Redesigning a minibinder for a CDGSH iron-binding protein

The target was an iron-binding zinc finger CDGSH type domain-containing protein from Mycoplasmatota.

Target sequence: MKIEITKNGPYKVIGNIPLTEKKLVSVDGKTEVKKIKDYPSAETTYLCRCGKSKHAPYCDGTHKTFFDGTLTASRGKDSDIPMTDPEIAVMQNKIKGVSGPLSVSGFVRISDEVGTFEPKTKVSLCRCGASKNKPFCDGTHQAINYHDKH

Starting binder sequence: GLDFLREVIESIELILKDLTKEDAERLADALERFFEEAGKDENGNYIVSEDEYRMLKRAYRILDIGLFEGIMDPEAHDYFDRIFVVIYRYERQ

The predicted pose of the binder on its target:
Amino acid sequence: MKIEITKNGPYKVIGNIPLTEKKLVSVDGKTEVKKIKDYPSAETTYLCRCGKSKHAPYCDGTHKTFFDGTLTASRGKDSDIPMTDPEIAVMQNKIKGVSGPLSVSGFVRISDEVGTFEPKTKVSLCRCGASKNKPFCDGTHQAINYHDKH
Amino acid sequence: GLDFLREVIESIELILKDLTKEDAERLADALERFFEEAGKDENGNYIVSEDEYRMLKRAYRILDIGLFEGIMDPEAHDYFDRIFVVIYRYERQ
Repeated sequence: MKIEITKNGPYKVIGNIPLTEKKLVSVDGKTEVKKIKDYPSAETTYLCRCGKSKHAPYCDGTHKTFFDGTLTASRGKDSDIPMTDPEIAVMQNKIKGVSGPLSVSGFVRISDEVGTFEPKTKVSLCRCGASKNKPFCDGTHQAINYHDKH
Repeated sequence: GLDFLREVIESIELILKDLTKEDAERLADALERFFEEAGKDENGNYIVSEDEYRMLKRAYRILDIGLFEGIMDPEAHDYFDRIFVVIYRYERQ
């Protein structure tokens, strides 16, 4: 199971990593993260990184006409930490009323043609297309009022 | 220490729906202090009490929300991994 970041394109997800949708909500004054649904299983999935897919969270090819997906984040060290309960969650922020990043959990390996990012228990991957620290979310999705399109 | 970490976590939990980058930085500083003082076993793994374990689960939830909102700085991100490993080991003993 791994994620390969395509040049100026989607995240290529390999190995049938569980894909879910989750929401941040306030219930009786308490902030909670709740699962909304599971997406269908697939050995390979292409997830939007450009912010303009009409079939979010999936890539629909819209990136091809405009998206500069240049990665600015540093590649990291190798790690022996085994992958643990891998999951990709499409995040929706119901408190602030925006669509959010991909939350990738469980030390999933993430790479591009240059190298591998240090595996982390959880990272947020930009899908709004506008992070200044690609591939990682930097909060820009809130500033641009990012919403999924269907 | 644990007392400082507890104080920071409790203050942030009161304002969790309005979590800021400054709050995430305060938590990162408290976690740095906590891990600097924490005991380790012969393999270099952190040893935590039940109270410390429960406090680290609360910190993990705050960091998870910060990650969701895109306000985690890189330093807080590294402590996220340390907390996960401690929680994981504690629950499997």

All structures here were predicted, and every binding outcome was inferred from them rather than measured.

Design 1. The replacement D81->E, in helix 4 of the binder, was expected to enhance affinity. Aspartate had formed a salt bridge with target K120 and a hydrogen bond to the backbone of target T121. Glutamate gave up the salt bridge but stayed against both residues and hydrogen-bonded to the T121 side chain as well as its backbone. Its extra reach probably suited this spot, and this became the working design.

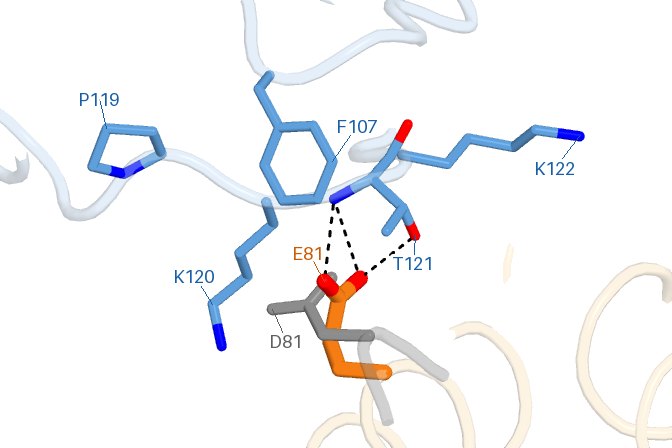
D81->E near target K120, T121 and K122, with the old side chain in gray, the new one in orange and target residues in blue. Dashes in these pictures mark polar contacts in a single prediction; a bond that most other predictions lack is treated as absent in the text.

Design 2. In helix 3, I65->G was strongly disfavored by the calculation. Isoleucine had rested against target T31, which glycine hardly reached. The binder shifted, losing the hydrogen bonds from its R61 to the target T31 backbone and from its L67 backbone to target S124. Glycine removes the side chain and tends to loosen helices, and either effect may have contributed. I65 stayed.

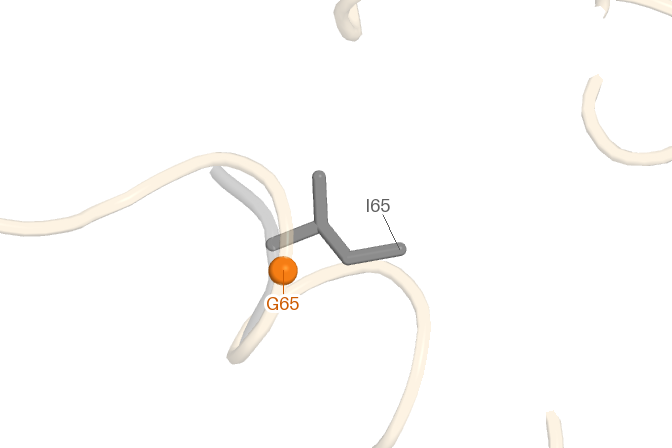
I65->G, with the previous binder superimposed on the new pose.

Design 3. Combining E69->K in helix 3 with E81->Q in helix 4 was expected to reduce affinity sharply. The binder could not be placed reliably, so its new contacts were unknown. E69 had formed a salt bridge with target K96, making the charge reversal a plausible cause, though the loss of charge at binder position 81 could also have mattered. Neither replacement was kept.

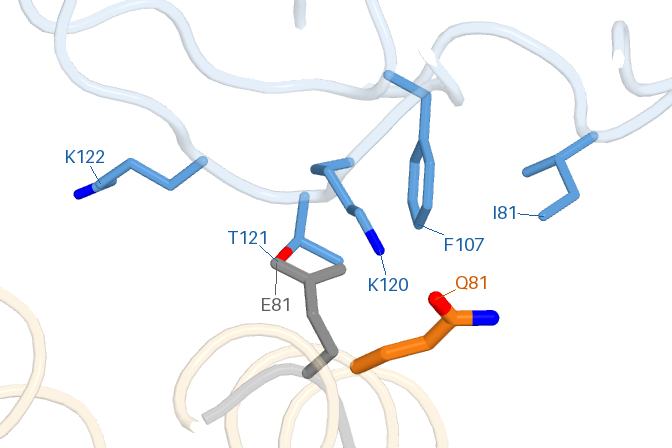
E81->Q with target F107, K120, T121 and K122.

Design 4. L2->I in helix 1, together with the reversion E81->D, was disfavored and dropped. Neither residue at binder position 2 made lasting contact with the target. Aspartate recovered the salt bridge with target K120 but lost the packing and side-chain hydrogen bond at target T121. This agreed with design 1 in suggesting that a close fit to T121 was worth more than the salt bridge.

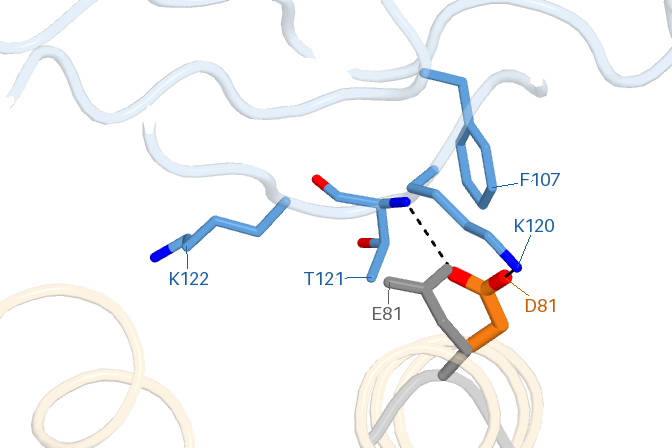
E81->D beside target K120, T121 and K122.

Design 5. Two replacements in helix 3, R61->N and I65->M, were expected to reduce affinity. Arginine had donated a hydrogen bond to the backbone of target T31, whereas the shorter asparagine found no stable partner. Methionine still lay against T31, as isoleucine had. The missing bond offered one explanation, but the two effects were not separated, and the working design stood.

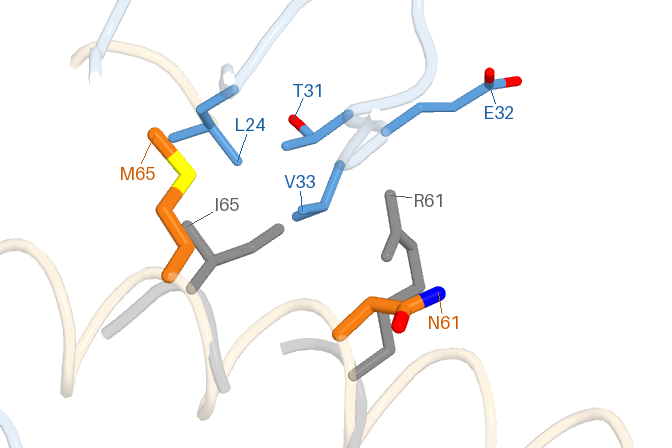
R61->N and I65->M near target L24, T31 and V33.

Design 6. With H77->A and F84->A in helix 4, predicted affinity fell. Histidine had contacted target K120 and V123 and hydrogen-bonded to the K122 backbone, and alanine preserved none of this. At binder position 84, alanine still touched target T121 but lost phenylalanine's contact with target F107. Large side chains seemed useful along this face, although their separate contributions were unclear. Both original residues were retained.

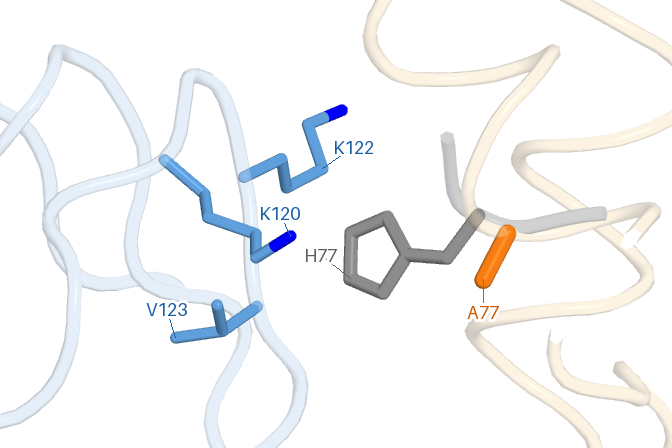
H77->A opposite target K120, K122 and V123.

Design 7. F68->D, in helix 3, was favored by the calculation. Phenylalanine had sat against target L24, M91 and N93. Aspartate kept the L24 and M91 contacts while adding a hydrogen bond to target S103 and a salt bridge with target K122, suggesting that this partly hydrophobic site also rewarded a polar partner. Elsewhere, binder L19 and K21 gained hydrogen bonds to target K96 and D138, respectively. D68 joined E81 in the working design.

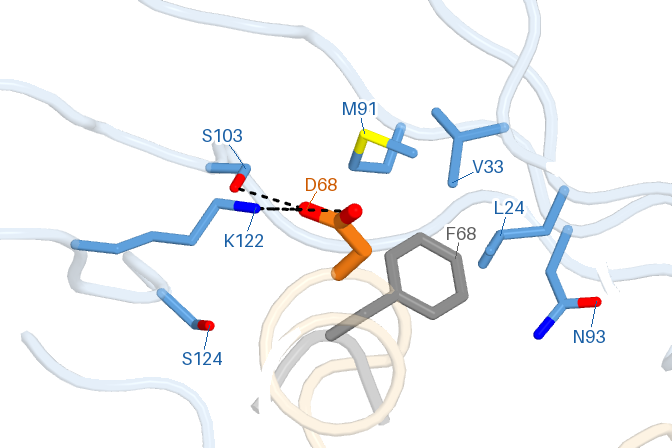
F68->D among target L24, M91, N93, S103 and K122.

Design 8. Pairing Y60->L with L67->M in helix 3 was expected to reduce affinity greatly. Tyrosine had only grazed target T121, and leucine made no persistent contact. At binder position 67, methionine preserved both the packing against target K122 and the backbone hydrogen bond to target S124. These local contacts did little to explain the drop, although binder K21 and H77 lost their hydrogen bonds to the target backbone. The pair was discarded.

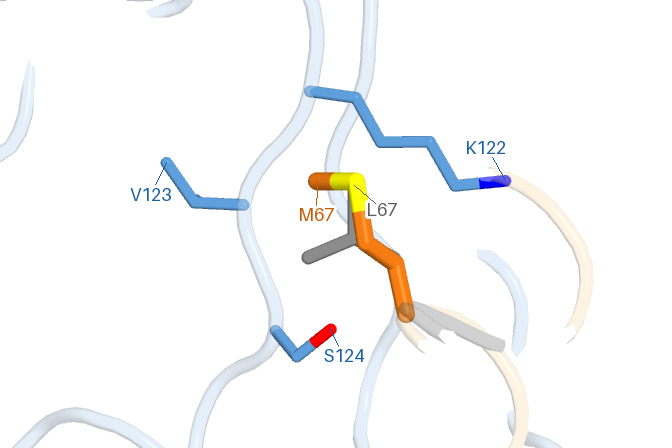
L67->M alongside target K122, V123 and S124.

Design 9. L16->E in a binder loop and D68->Y in helix 3 were strongly favored together. Like the leucine before it, glutamate hydrogen-bonded with target T31, and it added contact with target K30. Tyrosine traded aspartate's salt bridge with target K122 for a hydrogen bond and lost the bond to target S103, but spread across target L24, V33, M91, S103 and K122. Its ring and hydroxyl may have combined the advantages of phenylalanine and aspartate, though neither replacement could be credited alone. Both entered the working design.

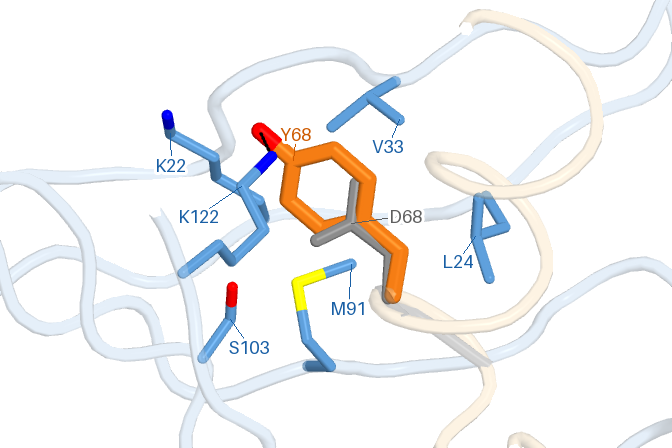
D68->Y among target L24, V33, M91, S103 and K122.

Design 10. On its own, I65->V in helix 3 was expected to reduce affinity substantially. Valine still touched target T31, while binder E69 lost its hydrogen bond to target Q142. The contacts did not fully explain such a large penalty for removing one carbon atom. Isoleucine's exact shape may have helped seat the helix, and it remained in place.

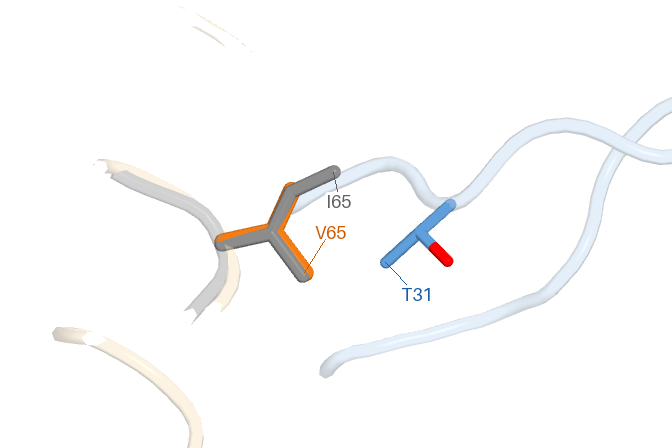
I65->V next to target T31.

Design 11. K21->Y in helix 2, combined with L67->I in helix 3, was disfavored by the calculation. Lysine had hydrogen-bonded to the backbone of target D138, which tyrosine merely brushed. Isoleucine kept leucine's contacts with target K122 and S124 and added target V123, but binder H77 and E81 each lost some contact nearby. Either the missing lysine bond or isoleucine's branching close to the helix backbone could have been responsible. Neither replacement was carried forward.

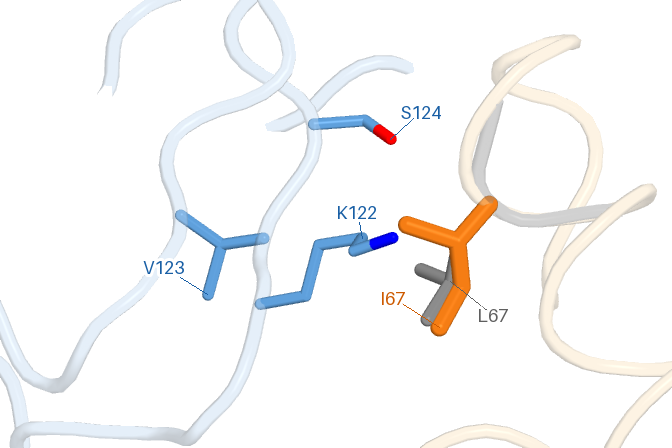
L67->I alongside target K122, V123 and S124.

Design 12. Making Y68->K and E69->A in helix 3 brought a large fall in predicted affinity. Lysine retained much of tyrosine's packing but put a positive charge beside target K122, where there had been a hydrogen bond. Alanine could still bond through its backbone to target H141 and Q142, but lost glutamate's salt bridge with target K96. Both changes plausibly worsened the match to the target's lysines, and both were dropped.

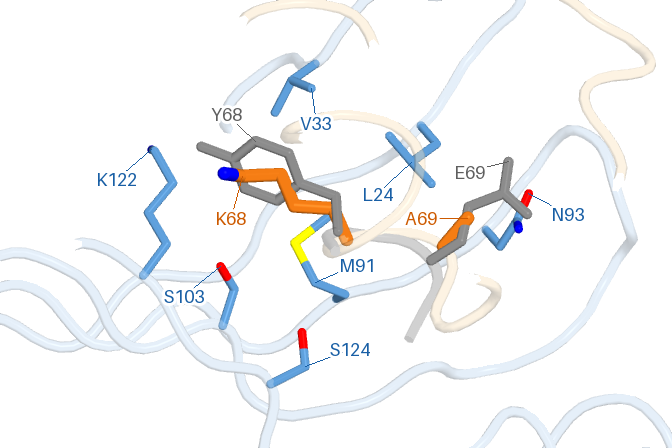
Y68->K and E69->A near target L24, V33, M91, S103 and K122.

Design 13. I65->R in helix 3 and F84->M in helix 4 were heavily disfavored as a pair. Arginine maintained contact with target T31 but brought its positive charge close to target K96. Methionine touched target T121 and K122, giving up phenylalanine's contact with target F107. Binder L19 and K21 also lost their hydrogen bonds to the target. Repulsion and poorer aromatic packing were both possible causes, and the working design was unchanged.

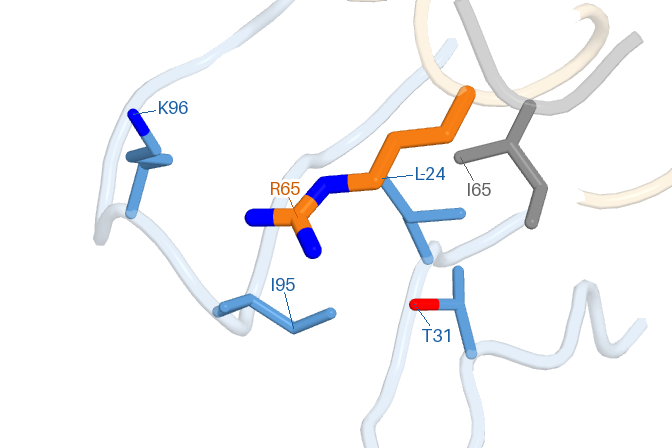
I65->R with target L24, T31, I95 and K96.

Design 14. When I65->V was combined with Y68->W in helix 3, the pair was expected to reduce affinity markedly. No trustworthy arrangement of the complex emerged, so the new contacts could not be read. Tryptophan may have been too bulky for tyrosine's site between target L24, M91 and K122. However, valine alone had been costly in design 10, so the result said little about tryptophan itself. The pair was set aside.

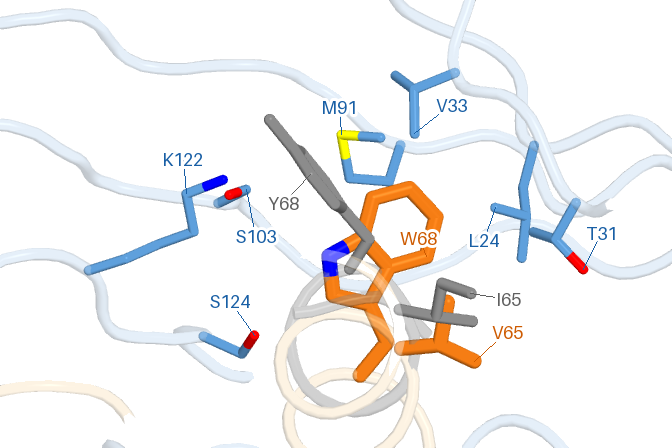
I65->V and Y68->W with target L24, T31, M91 and K122.

Design 15. M72->N, in the loop after helix 3, left predicted affinity about the same. Both side chains made only glancing contact with target C137, suggesting that this position contributed little to the interface. Binder F84 lost its contact with target F107 without an evident penalty. The working design kept methionine.

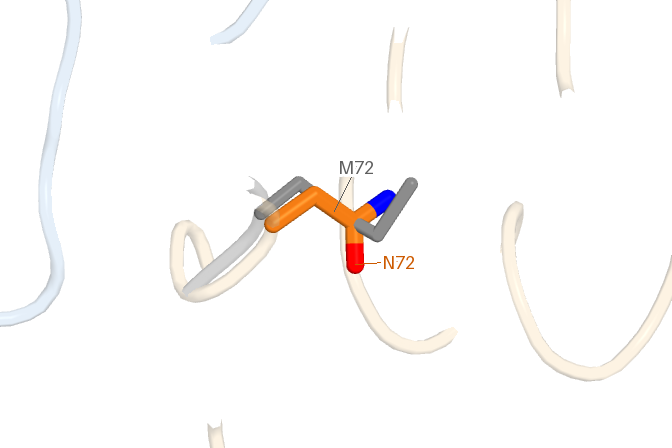
The site of M72->N in the binder.

The best overall was design 9, which differed from the start by L16->E, F68->Y and D81->E. It was strongly favored over the starting binder, and its interface was predicted with confidence.

Final binder sequence: GLDFLREVIESIELIEKDLTKEDAERLADALERFFEEAGKDENGNYIVSEDEYRMLKRAYRILDIGLYEGIMDPEAHDYFERIFVVIYRYERQ

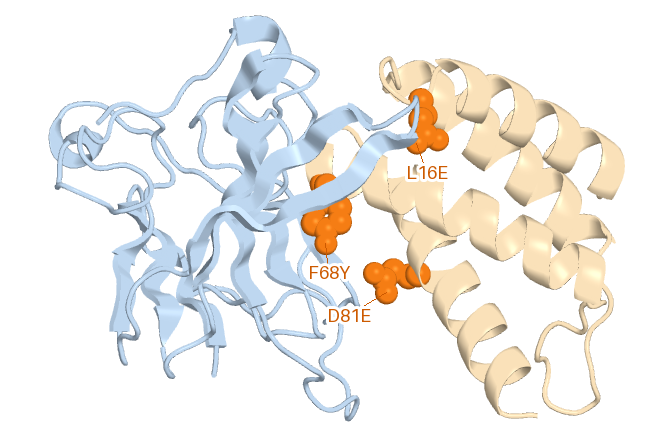
The final complex, with the target in pale blue, the binder in pale orange and side chains that differ from the start as orange spheres.

Taken together, the predictions favored a binder that met this target mainly through helices 3 and 4. On helix 3, they preferred isoleucine at position 65 against target T31, and a side chain at 68 that could cover target L24 and M91 while offering an oxygen to target K122, as tyrosine did. Binder E69 supplied an acid for target K96, R61 reached the target T31 backbone, and L67 lay against target K122. On helix 4, glutamate was preferred to aspartate at position 81, apparently for its fit to target T121, with the rings of binder H77 and F84 on either side. Binder E16, L19 and K21 added hydrogen bonds from outside these helices.

The clearest thing to avoid, according to the calculation, was shrinking binder I65. Designs with positive charges at binder positions 65, 68 or 69, near the target's lysines, were also disfavored, as were those that shortened R61, stripped the helix 4 rings, or replaced K21 or L67. Those warnings came from paired replacements, so they were less certain for any single position.